Engineer: The target is a class I SAM-dependent methyltransferase from Methylocystaceae: MLPHFVQRTYSRLKRNLWQLPLTGAPGPFRSEAKRDGDLAAEIAAYEKSAGLAHGAGSLPLRTLLRIEQLLPEGEVSSVETGCGKSTIFFSRISKKHRVFCLDDRDAGASSSVGYFMDCPATRMEAVDVVFGPTQATLPLFKGHEPYDIVMIDGPHGFPFPELEYYYFYPHLKQDGLLVLDDIHIATIGRLADFIAEDRMFELVECIGATAIFRRTAAPTFDPFGDGWWEQGFNRRRADFNKHVHLLDGKRRKPFSFEGRF

The starting binder is a nanobody: QVQLVETGGGLVQPGGSLKLSCAASGSISSFLIIGWYRQAPGKQRELVATMSGTGRTRSEDSVKGRFTISRDNAKNTVYLQMNSLKPEDTAVYYCNAKPFNEAGKEYWGQGTQVTVSS

Here is the predicted structure of the unmutated complex.
């Protein structure tokens, strides 16, 4: 049991974290405003000139253009896990674009880092990069700022998309976008279902295997708390015996919530 | 902590040339981007030319064709070759670098004065 002084100090820190995540007033959404220099054409030309050795696994340009239309007006602060075509794109439309990715510069023509760094269209002065696996880098990172968009596209295996979600959701502005790629993968699809049922988010659109959520005005779920009973996914699945099918062939006593809530 | 030291500034006549050097205390291949900014009296600091860690360069339109950024990895030094200098190029020139893995951090040198005057 923690000393009384330590418990009180910890509680004060938690409250301050909860007060930060909703910044700025909601603004009008972007319309079909043009960007400088036909960015889409520049990226398409680069994809053609860079050859077929790279470009696999990137969000399609059409998806990136649609995401831009859905962003709030004004200066954009963006962050992604993974890198590549999206990095080129957001270097031009964001004031600041932060990237968490593996250092693959030694992969030659297959390098995603080399791909965006070699592209003439990339506005490198807008980009910050943190190299390393996100399970190692995100827990130590202290430089989060309010984001207008978070794109989760790092490792696909459970629980890495969930880990990335954990470290980013407290920093997403109201009306900002959460983009989750590869929802066709069952564990990532379950994360998408969780987010879609959470009060903090509304599903805006799915484009192929990419889900786009908007941050609502709902209070931020405490990243240091254990309020699992407030989460929509869990509320909808309160009957434990219906939702854990691997246990269907094994008898269990009915679970009771009396005294647990 | 990264240190950047600029040298090579001075007084030059219009049409003349200078070569600026920026020596880094660490490997310049460990930077995401390194390059040159300038600030004329009473004006905001502006980008001049940059080089990515892979060697890709970018220059502002006002200096394209006249200024060339290059590097020497063995010396951990980035250069700005300035040709066909004009009086409007008069400014303090700063070396700037953004490292990998220190998101939001930028390192600046102390600056070197370039004066283009008859």
């Amino acid at each position: 049991m923690l000393p009384h002084f330590v418990q009180r100090t910890y509680s004060r820190l938690k409250r301050n974290l909860w007060q930060l995540p909703l910044t700025g007033a909601p603004g009008p959404f972007r319309s079909e405003a043009k960007r400088d220099g036909d960015l889409a054409a520049e990226i398409a030309a680069y994809e053609k000139s860079a050859g077929l050795a790279h470009g696999a696994g990137s969000l399609p340009l059409r998806t990136l253009l649609r995401i831009e239309q859905l962003l709030p007006e004004g200066e954009v602060s963006s962050v992604e896990t993974g890198c590549g075509k999206s990095t080129i794109f957001f270097s031009r439309i964001s004031k600041k674009h932060r990237v968490f990715c593996l250092d693959d510069r030694d992969a030659g023509a297959s390098s995603s880092v080399g791909y965006f760094m070699d592209c003439p269209a990339t506005r490198m002065e807008a980009v910050d990069v943190v190299f390393g696996p996100t399970q190692a880098t995100l827990p130590l990172f202290k430089g989060h700022e309010p984001y207008d968009i978070v794109m989760i596209d790092g490792p696909h295996g459970f629980p890495f998309p969930e880990l990335e979600y954990y470290y980013f959701y407290p920093h997403l502005k109201q009306d900002g976008l959460l983009v989750l790629d590869d929802i066709h993968i069952a564990t990532i699809g379950r994360l998408a279902d969780f987010i879609a049922e959470d009060r903090m988010f509304e599903l805006v659109e799915c484009i192929g295997a990419t889900a786009i959520f908007r941050r609502t005005a709902a209070p931020t779920f405490d990243p240091f708390g254990d309020g699992w009973w407030e989460q929509g996914f869990n509320r909808r699945r309160a009957d434990f015996n219906k939702h854990v099918h691997l246990l269907d062939g094994k008898r269990r006593k009915p679970f009771s919530f009396e005294g647990r809530f | 902590q990264v240190q950047l030291v600029e040298t090579g500034g001075g007084l030059v006549q219009p049409g003349g040339s200078l070569k600026l050097s920026c020596a880094a205390s660490g490997s310049i291949s460990s930077f995401l981007i390194i390059g040159w900014y300038r600030q004329a009296p009473g004006k905001q600091r502006e980008l001049v030319a940059t080089m990515s860690g892979t060697g890709r360069t970018r220059s502002e339109d006002s200096v394209k064709g006249r200024f060339t950024i290059s590097r020497d990895n063995a010396k951990n030094t980035v250069y700005l070759q300035m040709n066909s200098l004009k009086p409007e190029d008069t400014a303090v020139y700063y070396c700037n670098a953004k490292p990998f893995n220190e998101a939001g951090k930028e390192y600046w040198g102390q600056g070197t004065q370039v004066t283009v005057s008859s």

How does it sit?

Analyst: Numbered sequentially, not by an antibody scheme, its CDR3 lies along the target's V127–F131 strand. CDR1 meets the area around target M124, while CDR2 reaches target M117, D118 and E125. All structures and outcomes here are computational predictions, and none has been measured.

Engineer: What about F100W with A103H? F100 rests against target R105, M117, V129 and F131, and A103 against target R98, D128 and F141.

Analyst: The predicted effect is strongly negative, and the binder cannot be placed reliably. Larger rings may crowd the interface, though neither edit can be singled out.

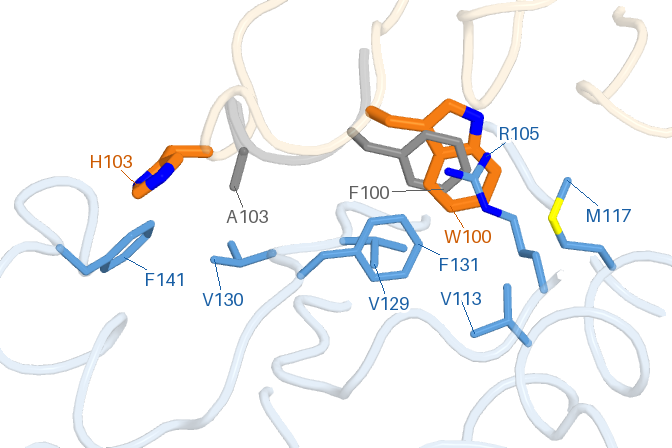
F100W and A103H near target R105, M117, V129, F131 and F141, with old side chains gray, new ones orange and target residues blue. The close-ups each come from a single predicted structure, whose polar contacts are dashed; the text goes by what most predictions agree on, which may be fewer bonds.

Engineer: And G53W with F100K? G53 grazes target M117, part of the patch under F100.

Analyst: This candidate is predicted to be strongly deleterious, with no dependable binding mode. Tryptophan may not fit, or charged lysine may suit the largely nonpolar patch poorly. The start remains the running best.

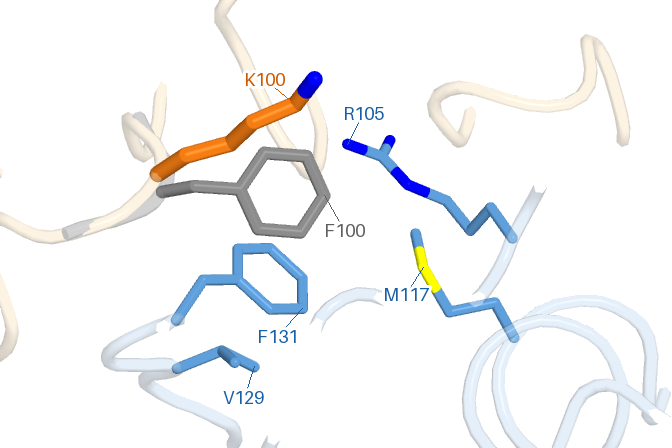
F100K beside target R105, M117, V129 and F131.

Engineer: How does I33L fare, where isoleucine touches target M124?

Analyst: It is predicted to be beneficial and becomes the running best. Leucine keeps that contact and adds target E125, so its different branching may fit this helical surface better.

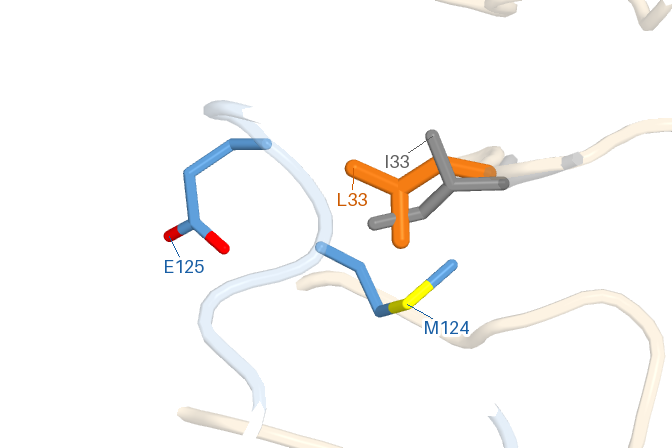
I33L beside target M124 and E125.

Engineer: S52 only brushes target M117 and M124. What does S52T do?

Analyst: It is predicted to be neutral, so serine stays. Threonine touches both just as lightly, suggesting that its extra methyl gains little.

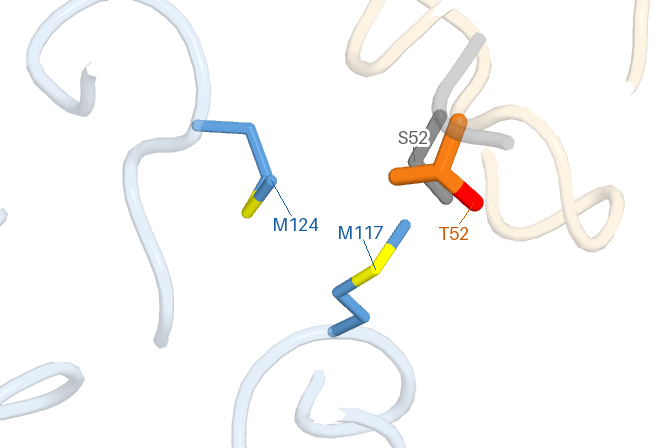
S52T near target M117 and M124.

Engineer: What about F100T, replacing the ring against target R105, M117, V129 and F131?

Analyst: The predicted effect is negative, and F100 stays. Threonine retains only target F131, probably because it is too short to span the patch.

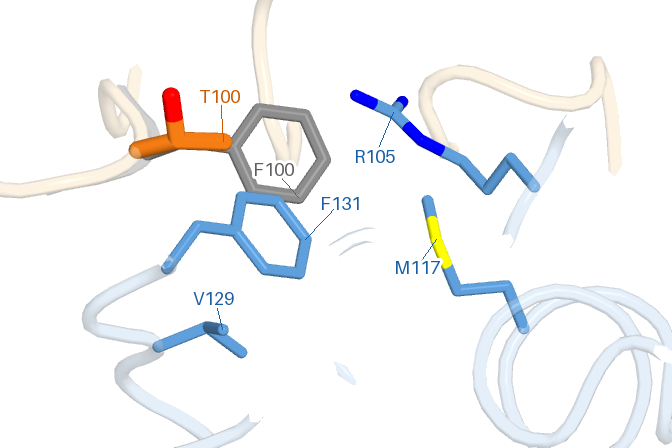
F100T with target R105, M117, V129 and F131.

Engineer: And S52A with K105V? S52 skims the target's M117 and M124, while K105 has no consistent partner.

Analyst: Together they have a positive predicted effect, and both carry forward. Alanine still skims the methionines, and valine makes no lasting contact. Losing a hydroxyl beside nonpolar residues could help, but the contacts do not show which edit matters.

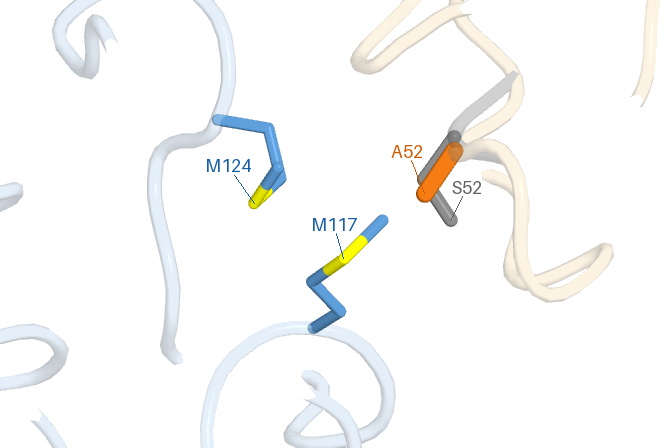
S52A near target M117 and M124.

Engineer: P99 has no regular contact with the target. What happens with P99L?

Analyst: It is predicted to be beneficial and joins the running best. Leucine finds no steady partner either, but neighboring binder K98 gains a hydrogen bond to the target's M124 backbone and a contact with target E125. Removing proline's constraint may let CDR3 settle differently.

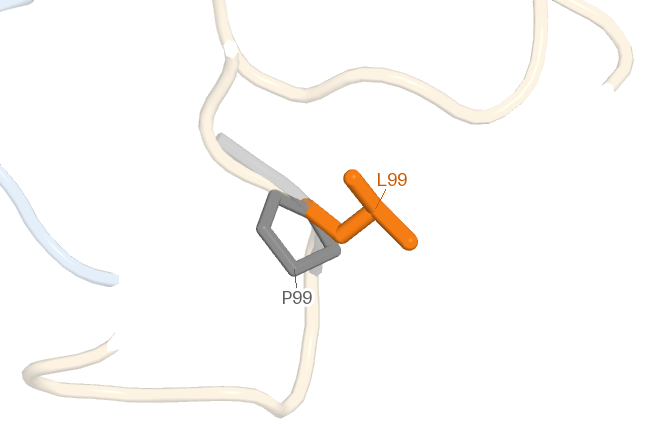
P99L, with no target residue near enough to draw.

Engineer: How about R58K with G104P? R58 forms a salt bridge with target E125 and lies against the like-charged target R123. G104's backbone hydrogen-bonds to target D128.

Analyst: The pair is predicted to be strongly deleterious and is dropped. No trustworthy arrangement emerges. Proline lacks a backbone NH and restricts the loop, while lysine offers fewer hydrogen bonds than arginine, so either could be responsible.

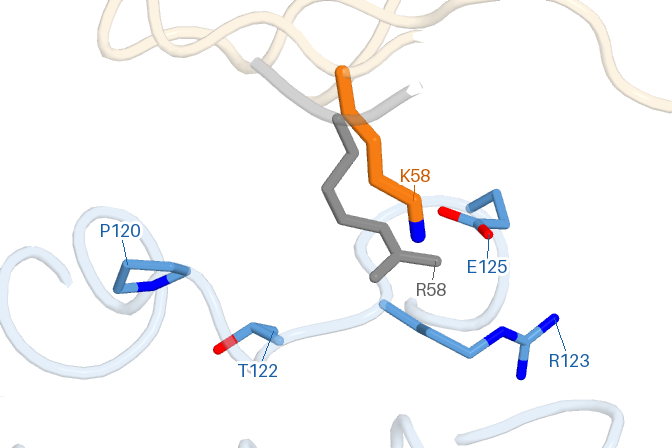
R58K near target P120, T122, R123 and E125.

Engineer: What does F100H do where phenylalanine covers target R105, M117, V129 and F131?

Analyst: Its predicted effect is strongly negative, leaving the running best unchanged. Histidine touches only target F131. A smaller, more polar ring apparently cannot stand in for phenylalanine.

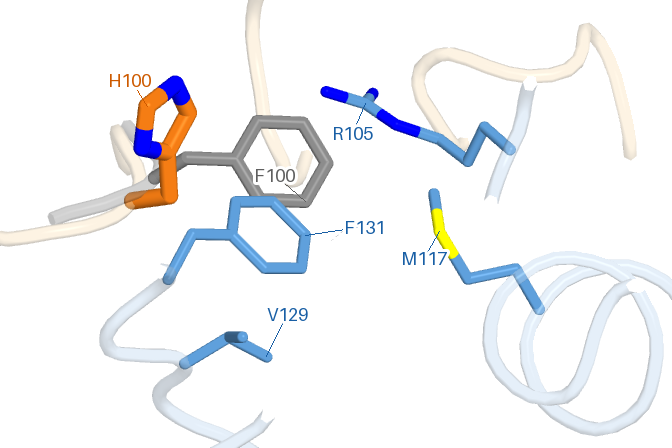
F100H with target R105, M117, V129 and F131.

Engineer: In CDR1, L32 nestles against target M117, M124, D128 and V129. What about L32G?

Analyst: That is predicted to be strongly deleterious, so leucine stays. The binder's placement becomes uncertain. Glycine probably removes a nonpolar bridge between the target's helices and strand, and may also loosen the loop.

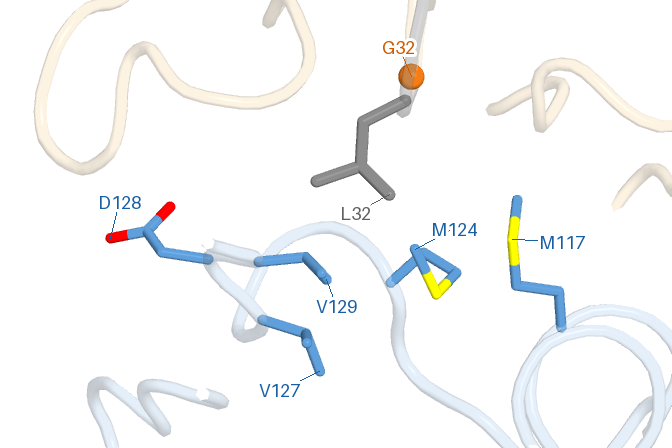
L32G near target M117, M124, V127, D128 and V129.

Engineer: And A103P, where alanine meets target R98, D128 and F141?

Analyst: The predicted effect is positive, making this candidate the running best. Proline keeps those contacts and adds target V130. Its compact ring may fill spare room and steady the loop, without the bulk of the earlier histidine.

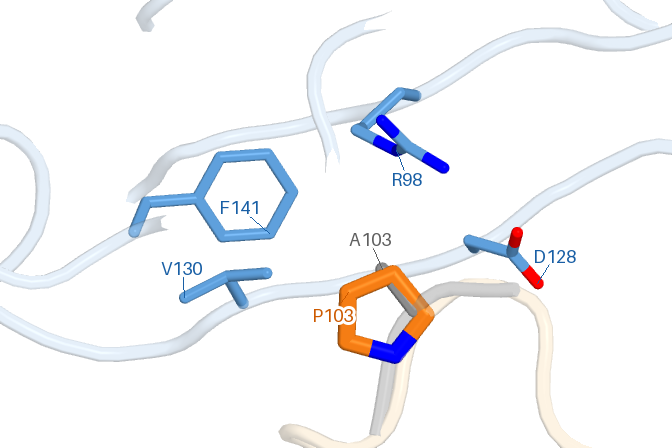
A103P with target R98, D128, V130 and F141.

Engineer: N101 pairs backbone to backbone with target V129 and hydrogen-bonds to the target's F131 backbone. How does N101M fare?

Analyst: It is predicted to be strongly deleterious and is not kept. Methionine preserves the pairing and leans on target V130 and F131, but the bond to F131 disappears. Added nonpolar contact seems a poor substitute for it.

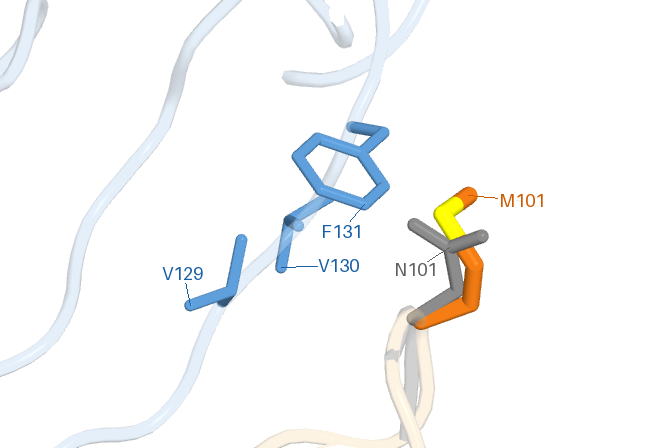
N101M beside target V129, V130 and F131.

Engineer: What about N101P, starting from those same bonds to target V129 and F131?

Analyst: Here too the predicted effect is strongly negative, and asparagine stays. No reliable complex is modelled. Proline cannot donate a backbone hydrogen bond and lacks asparagine's side-chain amide, so it likely disrupts pairing with the strand.

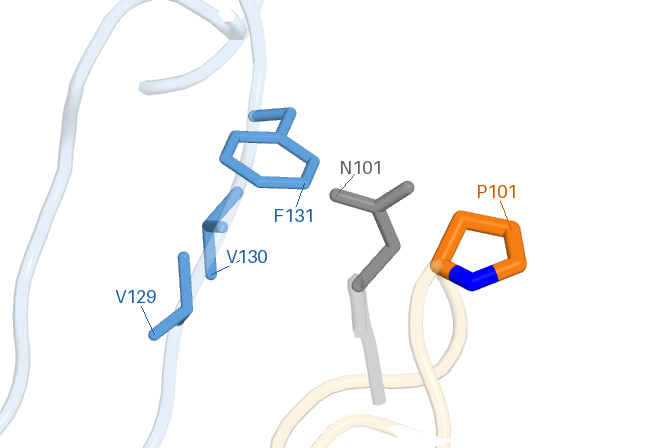
N101P laid onto the earlier design's pose, beside target V129, V130 and F131.

Engineer: L33 touches target M124 and E125. What does L33V do?

Analyst: It is predicted to be beneficial and carries forward. Valine touches only target M124. Binder R58 trades its salt bridge to target E125 for a hydrogen bond to the target's P120 backbone, and approaches the like-charged target R92. Binder K98 loses the contacts it gained earlier. The smaller side chain may let the binder shift, but these mixed changes do not clearly explain the gain.

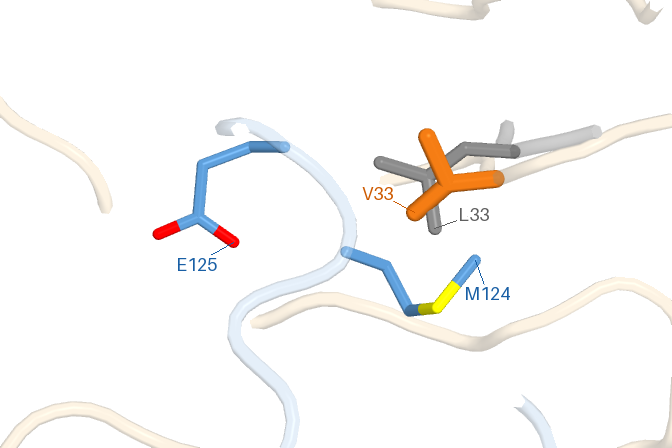
L33V beside target M124 and E125.

Engineer: And K98G? K98 hydrogen-bonds to the target backbone at E125 and V127 and forms a salt bridge with target D128.

Analyst: The predicted effect is negative, so lysine stays. Glycine has no stable target contact, although binder R58 now touches target R92. Losing the charged anchor is the likely cost.

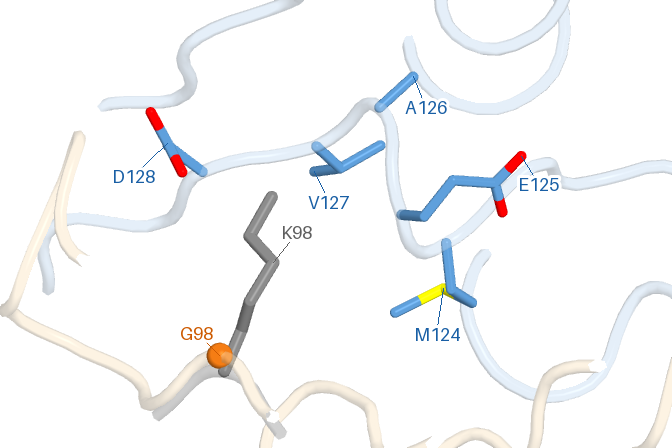
K98G near target M124, E125, A126, V127 and D128.

Engineer: Which design comes out best overall?

Analyst: The one carrying I33V, S52A, P99L, A103P and K105V. Their combined predicted effect is strongly positive relative to the start, and the interface is modelled with confidence. Its sequence is: QVQLVETGGGLVQPGGSLKLSCAASGSISSFLVIGWYRQAPGKQRELVATMAGTGRTRSEDSVKGRFTISRDNAKNTVYLQMNSLKPEDTAVYYCNAKLFNEPGVEYWGQGTQVTVSS

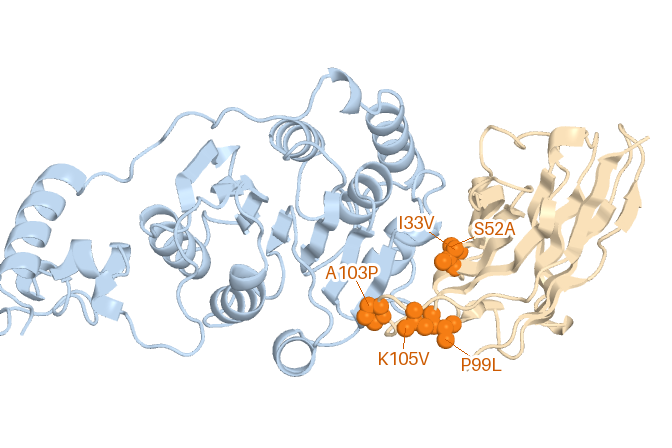
The final complex, with the target pale blue, the binder pale orange and side chains differing from the start as orange spheres.

Engineer: What does this target want from a binder?

Analyst: The predictions favor nonpolar cover around target M117, M124 and V129, supplied by binder L32 and F100, alongside polar anchors to the strand. Those are a positive K98 facing target D128, an asparagine at 101 bonding to the target backbone, and G104's backbone bond to target D128. Binder T54 and R56 also hydrogen-bond to target D118, though no edit tests them.

Around that core, they favor valine at binder position 33, leucine at 99, proline at 103, and A52 with V105 as a pair. They disfavor smaller polar residues at 100, glycine at 32 or 98, and methionine or proline at 101. The pairs F100W with A103H, G53W with F100K, and R58K with G104P are also predicted to be worth avoiding.